# Reshaping an antibody against archaeal Rpo5

Rpo5 is a subunit of archaeal DNA-directed RNA polymerase. The binder is an antibody Fv, with its heavy and light chains each numbered sequentially.

Target sequence: MAEEAKKVDVLKHFLVPQHQILTKEEAQKLLETYNISPLQLPVILATDPVVKTIGAKPGDIIKITRKGKLGQTFYYRRVV

Starting design: VH: EVQLQQSGPELVKPGASVKISCKASGYTFINNLINWMKQSPEKSLEWIGEIYLDNGKTTDNQKFKAKATLTVDKSSSTAYMQLKSLTSEDSAVYYCARFPLKYWGQGTSVTVSS VL: DIVLTQSPASLAVSLGQRATISCRASESLYKMGDNLLQWYQQKPGQPPKVLIYAASRLNSGVPARFSGSGSGTDFSLNIHPVEEDDIAMYFCQQSKSLPVTFGGGTKLEIK

Co-folded model of the target and the binder:
């Protein structure tokens, strides 16, 4: 119950950009597109409140969407 | 609990080959990558390469391409590294690691003596 | 290959004082929004243990007396206050480019 309430509050915070867990296929396409190993991805800790809220686990790749006046930018992080 | 259990120490002669194993337990389904590192007493840790446990796809450090061959046995969740044409410069502790460098095996000492 | 140069090679510090270890990269480690540098601790007879990701992000379960800072090519690991349990080798490691590379290590001792 307290975990659920904290989860909802984090996601509703208007300063938190959208976080999406990539499917295995999307993750593979990302790595191929950038021609990189998972070693070369920036990381986000499994203890991060947003990571806990969306249910991401170590090894997942998260797409972070930041919205600006000129459109969207995407960032990728591997959960550790 | 995620664990990596490596094979025991090897004492070998120059020119021989050795095959080191790394058995993964406490399996997580998302990231099946095993990385291999070399640590010699007088040198830093060196990355040898990585291999996927599920399909055997590798990415190798070019420096080690002629020295090391990475393979897997998916049925036993075991990765292997074969070192060939051994010289005294190959004497080191070899580690495997997952996620990709968060969980490490205990290390395998290889000693090449004449 | 990206070269990581650590200094000092060895360091002796009194209990409760501050230890600072430097890592300099041969090129910027910035990629995809972060500085891709990690810090490891290695005790004798044990494998390395990751302390810090992305220059400054403390790994889960690592005591808060460890901290990392820096960006681009210049990075530091700070230990304050130094405790007896901190006697170990410390390595930086970059993951911006393959092959991933490690610094030469810094030995921390208690004087």
């Amino acid at each position: 119950m307290a975990e659920e309430a904290k989860k909802v509050d984090v996601l509703k915070h208007f300063l938190v950009p959208q976080h999406q867990i990539l499917t295995k296929e999307e993750a593979q396409k990302l790595l191929e597109t950038y021609n990189i190993s998972p070693l070369q991805l920036p990381v986000i800790l499994a203890t991060d409140p947003v990571v806990k809220t969306i249910g991401a686990k170590p090894g997942d790749i998260i797409k972070i969407t930041r919205k600006g006046k000129l459109g969207q930018t995407f960032y990728y992080r591997r959960v550790v | 609990e995620v664990q990596l259990q490596q094979s025991g120490p090897e004492l070998v002669k120059p020119g021989a080959s050795v095959k080191i194993s790394c058995k993964a337990s406490g399996y997580t389904f998302i990231n099946n990558l095993i990385n291999w590192m070399k640590q010699s007493p007088e040198k830093s840790l060196e990355w040898i390469g990585e291999i996927y446990l599920d399909n055997g796809k590798t990415t190798d450090n070019q420096k080690f391409k002629a020295k090391a061959t990475l393979t897997v046995d998916k049925s036993s969740s075991t990765a292997y590294m074969q070192l060939k044409s051994l010289t005294s410069e190959d004497s080191a502790v070899y580690y495997c690691a997952r996620f990709p460098l968060k969980y490490w095996g205990q290390g395998t000492s290889v000693t090449v003596s004449s | 290959d990206i070269v990581l140069t650590q200094s000092p090679a060895s360091l002796a510090v009194s209990l409760g004082q501050r230890a600072t270890i430097s890592c300099r990269a041969s090129e910027s480690l910035y990629k995809m929004g972060d500085n891709l540098l990690q810090w490891y601790q290695q005790k004798p007879g044990q494998p390395p243990k990751v302390l810090i990701y992305a220059a400054s992000r403390l790994n889960s379960g690592v005591p808060a007396r460890f901290s990392g800072s820096g960006s681009g090519t210049d990075f530091s690991l700070n230990i304050h206050p130094v405790e007896e349990d901190d006697i170990a080798m410390y390595f930086c490691q970059q993951s911006k480019s393959l092959p991933v590379t490690f610094g030469g290590g810094t030995k921390l001792e208690i004087k």

The site includes a helical turn at target P38, L39 and Q40, a loop at K57 and P58, and a strand carrying R77, R78 and V80. None of these binders has been made or assayed, so all structures and outcomes are computed. Each trial alters the incumbent, the best design so far.

## Trial 1

Q: Light M32 rests against target L41, P42 and Y76, and light S95 hydrogen-bonds to the target L39 backbone. After light M32L and S95D, is the binder predicted to attach better?

A: No, far less well. The variant has no reliable placement. Branched leucine may fit less readily than flexible methionine, or aspartate may bury a charge.

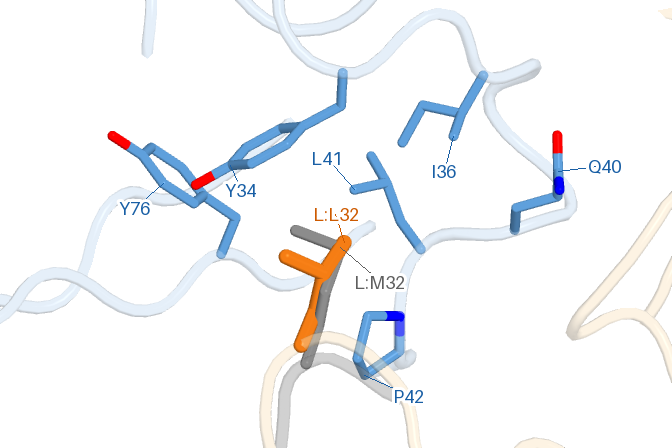
Light M32L near target L41, P42 and Y76, with the old side chain gray, the new one orange and the target blue. The close-ups each come from a single predicted structure, whose polar contacts are dashed; the text goes by what most predictions agree on, which may be fewer bonds.

## Trial 2

Q: Heavy Y52 grazes target L31 and P38, while heavy P100 lies against target L39 and R78. Should we expect heavy Y52F and P100S to boost binding?

A: Yes, a large boost is expected, and this becomes the incumbent. Heavy F52 settles onto target P38, heavy S100 hydrogen-bonds to target R78, and heavy F29 gains target K57 and P58. A nonpolar ring suits proline and a hydroxyl suits arginine, so either substitution may contribute.

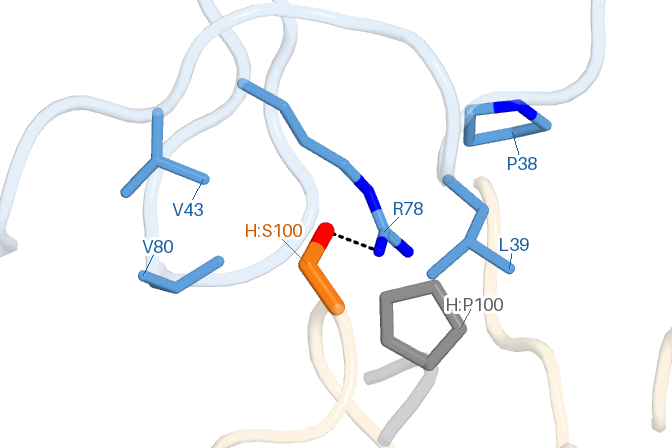
Heavy P100S with target P38, L39 and R78.

## Trial 3

Q: Light D34 touches target P42 and forms a salt bridge with R77; light L98 contacts target Q40. What is the net effect of light D34L and L98W?

A: A large predicted loss, with no dependable pose. Leucine cannot pair with arginine's charge, and tryptophan may be too bulky.

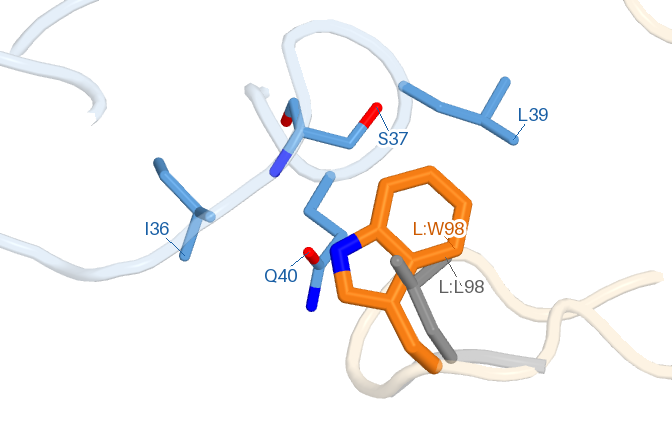
Light L98W laid onto the incumbent's pose, near target S37 and Q40.

## Trial 4

Q: Heavy F99 covers target P58, G59 and V80, and heavy S100 bonds to target R78. Rank heavy F99Y with S100P against the incumbent: which binds more strongly?

A: The incumbent is predicted to bind far more strongly. Heavy Y99 bonds to the target G59 backbone but leaves V80, while heavy P100 only brushes target R78. Restoring proline may undo the earlier gain, though tyrosine could share the cost.

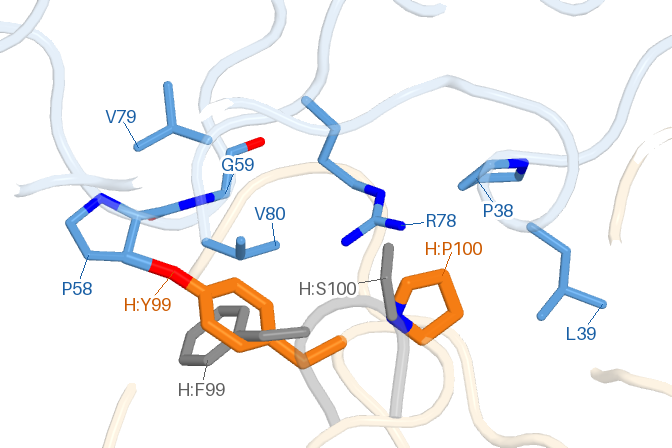
Heavy F99Y and S100P with target G59, R78 and V80.

## Trial 5

Q: Heavy F29 leans on target K57 and P58, and heavy F99 on target P58, G59 and V80. Is the heavy F29I and F99R variant predicted to be the better binder?

A: No, predicted worse. Heavy I29 makes no lasting contact, and heavy R99 keeps only target P58. A positive charge near target R78 may be unwelcome.

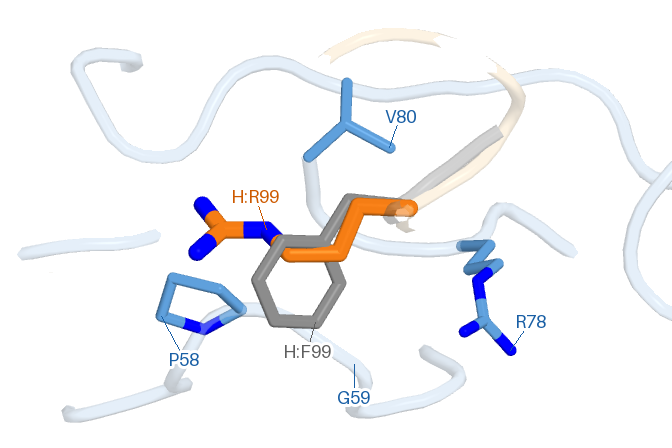
Heavy F99R with target P58, G59 and R78.

## Trial 6

Q: Heavy D54 forms a salt bridge with target K24, and heavy F99 spans target P58, G59 and V80. After heavy D54E and F99G, does the binder attach better?

A: No, it is predicted to attach about as before, so the incumbent stays. Glutamate preserves the bridge. Glycine gives up most of the ring's contacts while heavy Y27 picks up target P58, suggesting that the ring is dispensable.

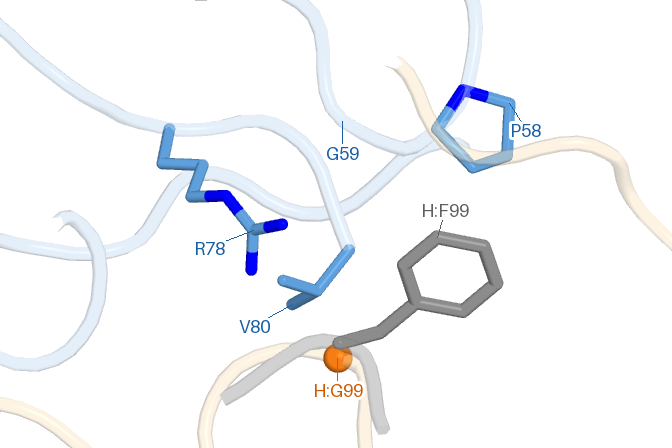
Heavy F99G with target P58, R78 and V80.

## Trial 7

Q: Heavy S100 bonds to target R78, and the framework residue light Y53 lies across target V43, L45 and V80. Should we expect heavy S100Y and light Y53T to boost binding?

A: No, expect a steep decline. The pose becomes uncertain. Tyrosine may crowd serine's space, and threonine is probably too small to cover the hydrophobic patch.

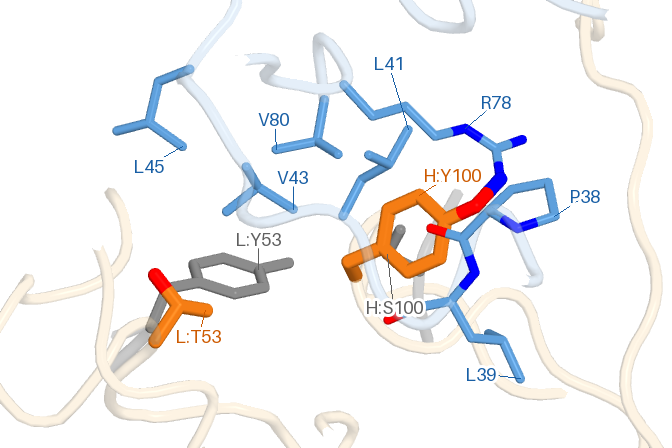
Heavy S100Y and light Y53T with target V43, L45, R78 and V80.

## Trial 8

Q: Heavy L101 contacts target L39, and light N59 skims target L45. What is the net effect of heavy L101I and light N59T?

A: A predicted loss. Heavy I101 still meets target L39, but light T59 has no steady partner, and heavy N31 loses its backbone bond to target R78. Isoleucine's branching may shift the neighbouring loops.

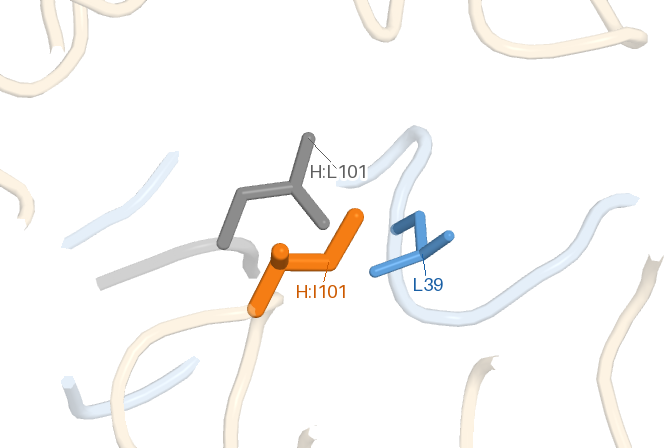
Heavy L101I beside target L39.

## Trial 9

Q: Heavy Y27 lightly touches target K57, and heavy D54 pairs with target K24. Which binds more strongly, heavy Y27F with D54P or the incumbent?

A: The incumbent is predicted stronger. Neither new residue holds a contact, and heavy N31 loses its bonds to target G59 and R78. The missing salt bridge, which glutamate preserved, is a plausible cause.

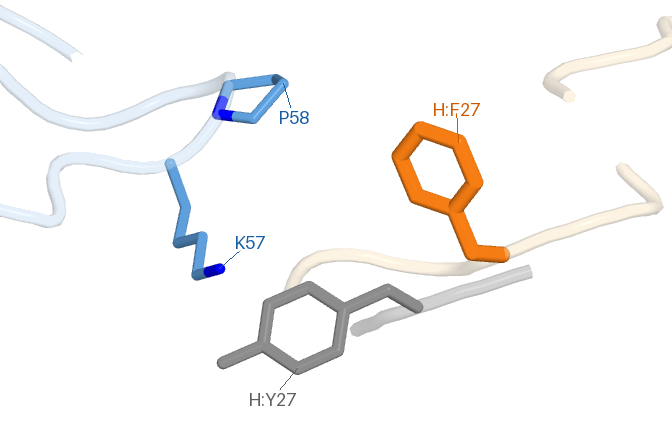
Heavy Y27F near target K57 and P58.

## Trial 10

Q: Heavy L33 sits against target P38, and light S95 now only grazes target L39 and Q40. Is heavy L33Q with light S95F predicted to bind better?

A: No, predicted worse. Heavy Q33 keeps target P38 and bonds to R78, light F95 meets target L39, and heavy N31 loses its bond to target G59. These mostly favorable contacts do not explain the decline.

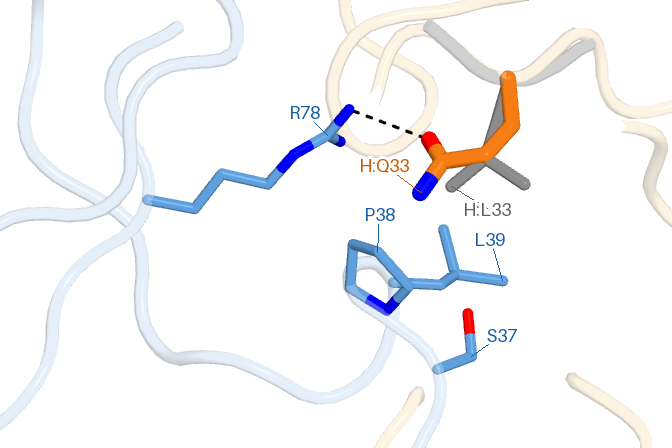
Heavy L33Q with target P38 and R78.

## Trial 11

Q: Light L36 rests on target P42, with light S95 close to target L39 and Q40. After light L36Y and S95I, does the binder attach better?

A: No, it is predicted to attach far less well, without a settled pose. Both side chains grow, so crowding is plausible. Every replacement of light S95 has accompanied a decline, though always with another substitution.

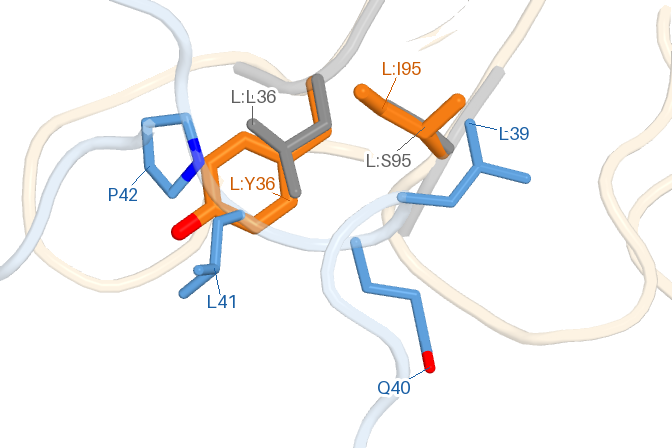
Light L36Y and S95I laid onto the incumbent's pose, near target L39, Q40 and P42.

## Trial 12

Q: Light L36 contacts target P42, and light Y53 covers target V43, L45 and V80. Should we expect light L36G and Y53N to boost binding?

A: No, expect a sharp decline. No trustworthy placement emerges. Both substitutions remove nonpolar surface, probably leaving this hydrophobic stretch poorly covered.

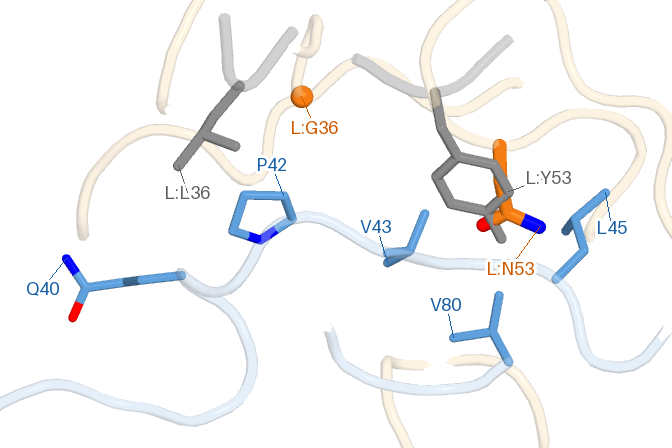
Light Y53N and L36G with target P42, V43, L45 and V80.

## Trial 13

Q: Light M32 nestles among target Y34, I36, L41, P42 and Y76, and the light K96 backbone bonds to target Q40. What is the net effect of light M32Y and K96M?

A: A large predicted loss. Light M96 keeps the backbone bond, but light Y32 retains only target P42. As with leucine earlier, the pocket may need methionine's slender, flexible shape.

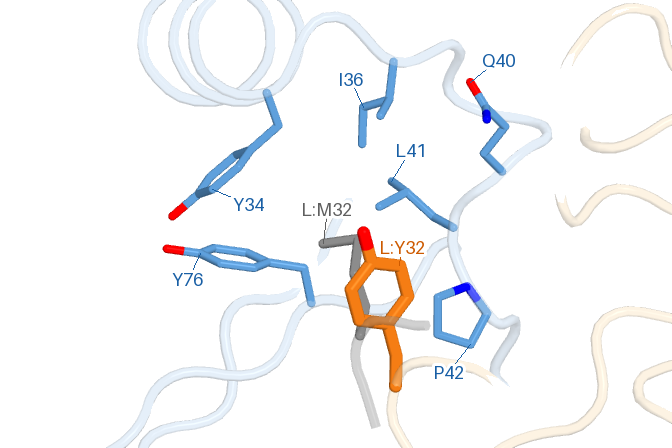
Light M32Y with target Y34, I36, L41, P42 and Y76.

## Trial 14

Q: Heavy F29 lies against target K57 and P58, and heavy L33 against target P38. Which binds more strongly, heavy F29S with L33D or the incumbent?

A: The variant is predicted stronger and becomes the incumbent. Heavy D33 keeps target P38 and forms a salt bridge with R78, which heavy S100 releases. Heavy S29 makes only glancing contact, while heavy Y27 takes up target P58. The charge pair, which glutamine could not supply, may explain the gain, though neither substitution is tried alone.

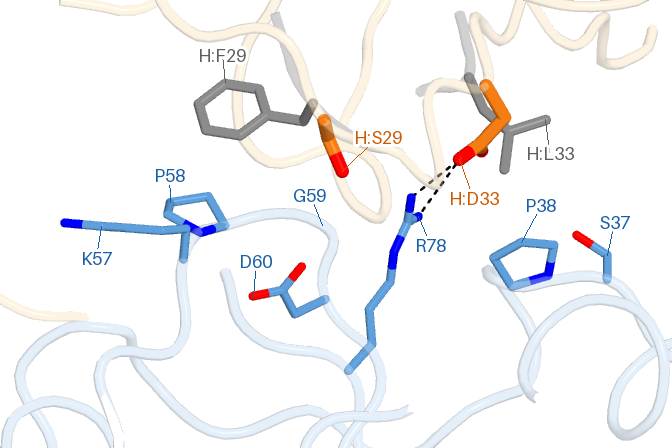
Heavy L33D and F29S with target P38, P58 and R78.

## Trial 15

Q: Heavy N35 touches target L39, and heavy F99 touches target P58 and G59. Is heavy N35G with F99L predicted to bind better?

A: No, predicted comparable, and it is not kept. Heavy G35 leaves target L39, heavy L99 meets target P58 and V80, and heavy S29 gains bonds to target P58 and D60. Gains and losses may cancel.

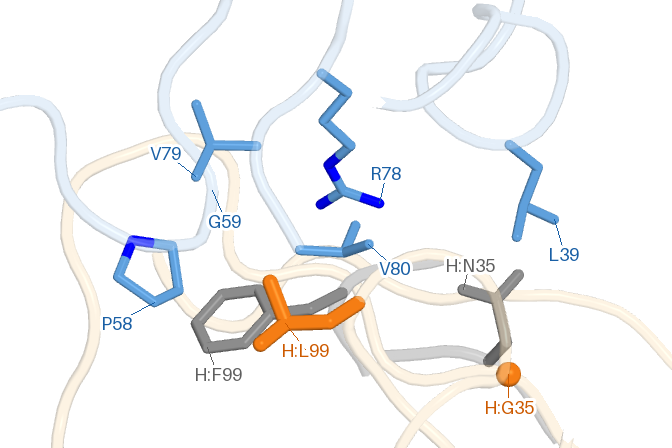
Heavy F99L and N35G with target L39, P58 and V80.

## Trial 16

Q: Heavy N35 borders target L39, and heavy E50 hydrogen-bonds to target S37. After heavy N35W and E50L, does the binder attach better?

A: No, it is predicted to attach far less well, and its placement is unresolved. Tryptophan may overfill a space that tolerates glycine, and leucine cannot accept serine's hydrogen bond.

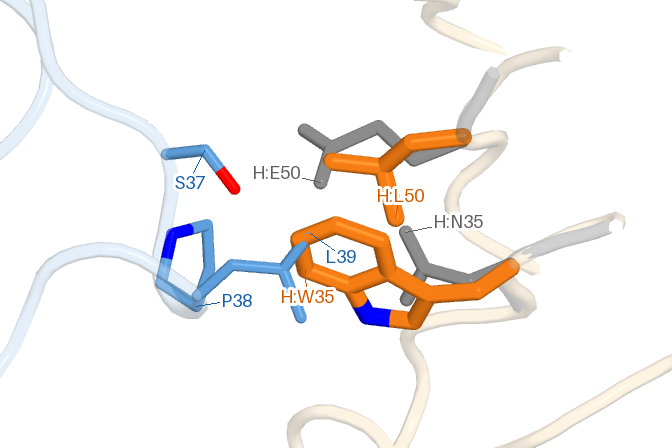
Heavy E50L and N35W laid onto the incumbent's pose, near target S37 and L39.

## Trial 17

Q: Light N59 and S60 both skim target L45, and light S60 also brushes target T47. Should we expect light N59T and S60P to boost binding?

A: No, expect little change; the incumbent stays. Light T59 holds no contact, and light P60 gains target L45 and T47 as light Y53 loses L45, apparently an even trade. This hints that heavy L101I caused the decline in trial 8.

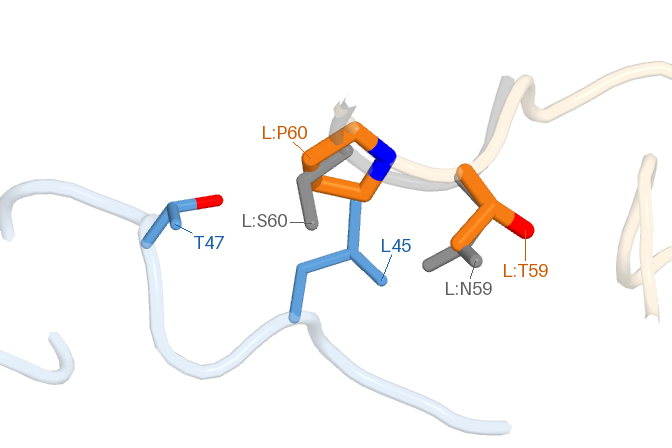
Light S60P and N59T with target L45 and T47.

## Trial 18

Q: Heavy F99 rests on target P58 and G59, and light S60 grazes target L45 and T47. What is the net effect of heavy F99L and light S60R?

A: No net effect is predicted, so neither is kept. Heavy L99 retains target P58, light R60 meets target T47, and heavy S100 regains target R78, while heavy Y27 loses its contacts. Both substituted positions seem fairly tolerant.

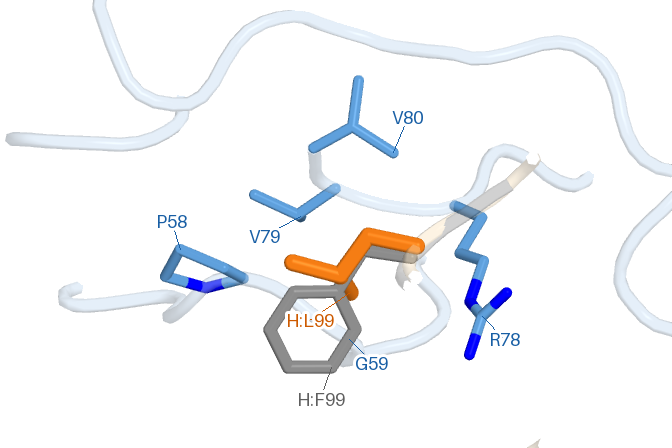
Heavy F99L with target P58, G59 and R78.

## What the target wants

The best design comes from trial 14 and carries heavy F29S, L33D, Y52F and P100S. It has a confidently modelled interface and is predicted to bind far better than the start.

Final design: VH: EVQLQQSGPELVKPGASVKISCKASGYTSINNDINWMKQSPEKSLEWIGEIFLDNGKTTDNQKFKAKATLTVDKSSSTAYMQLKSLTSEDSAVYYCARFSLKYWGQGTSVTVSS VL: DIVLTQSPASLAVSLGQRATISCRASESLYKMGDNLLQWYQQKPGQPPKVLIYAASRLNSGVPARFSGSGSGTDFSLNIHPVEEDDIAMYFCQQSKSLPVTFGGGTKLEIK

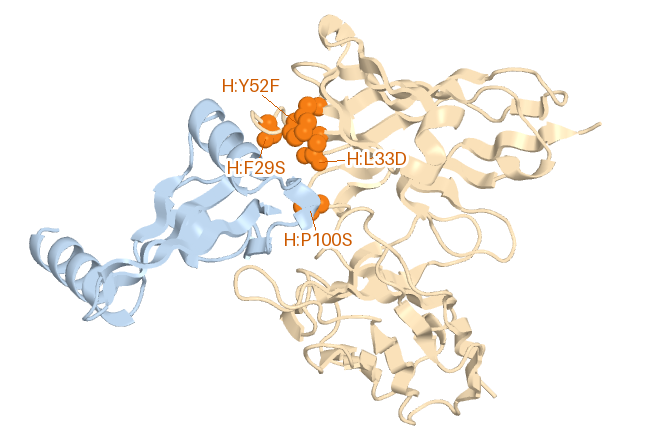
The final complex, with the target pale blue, the binder pale orange and side chains that differ from the start as orange spheres.

Because substitutions come in pairs, lessons about single positions remain inferences. The predictions favor acids facing the target's positive charges: heavy D33 at R78, aspartate or glutamate at heavy 54 for K24, and light D34 at R77. They also favor small, polar heavy S100 near target R78 and a hydrogen-bond acceptor at heavy 50 for target S37.

Elsewhere they favor closely fitted nonpolar side chains: heavy F52 on target P38, heavy L101 on target L39, light M32 and L36 around target P42, and light Y53 over target V43, L45 and V80.

There is latitude at light 59 and 60, and at heavy 99, where leucine or glycine is tolerated but tyrosine or arginine accompanies a decline. The predictions argue against removing the salt bridges, shrinking light Y53, or adding bulk at heavy 35 and 100 or light 32, 36, 95 and 98.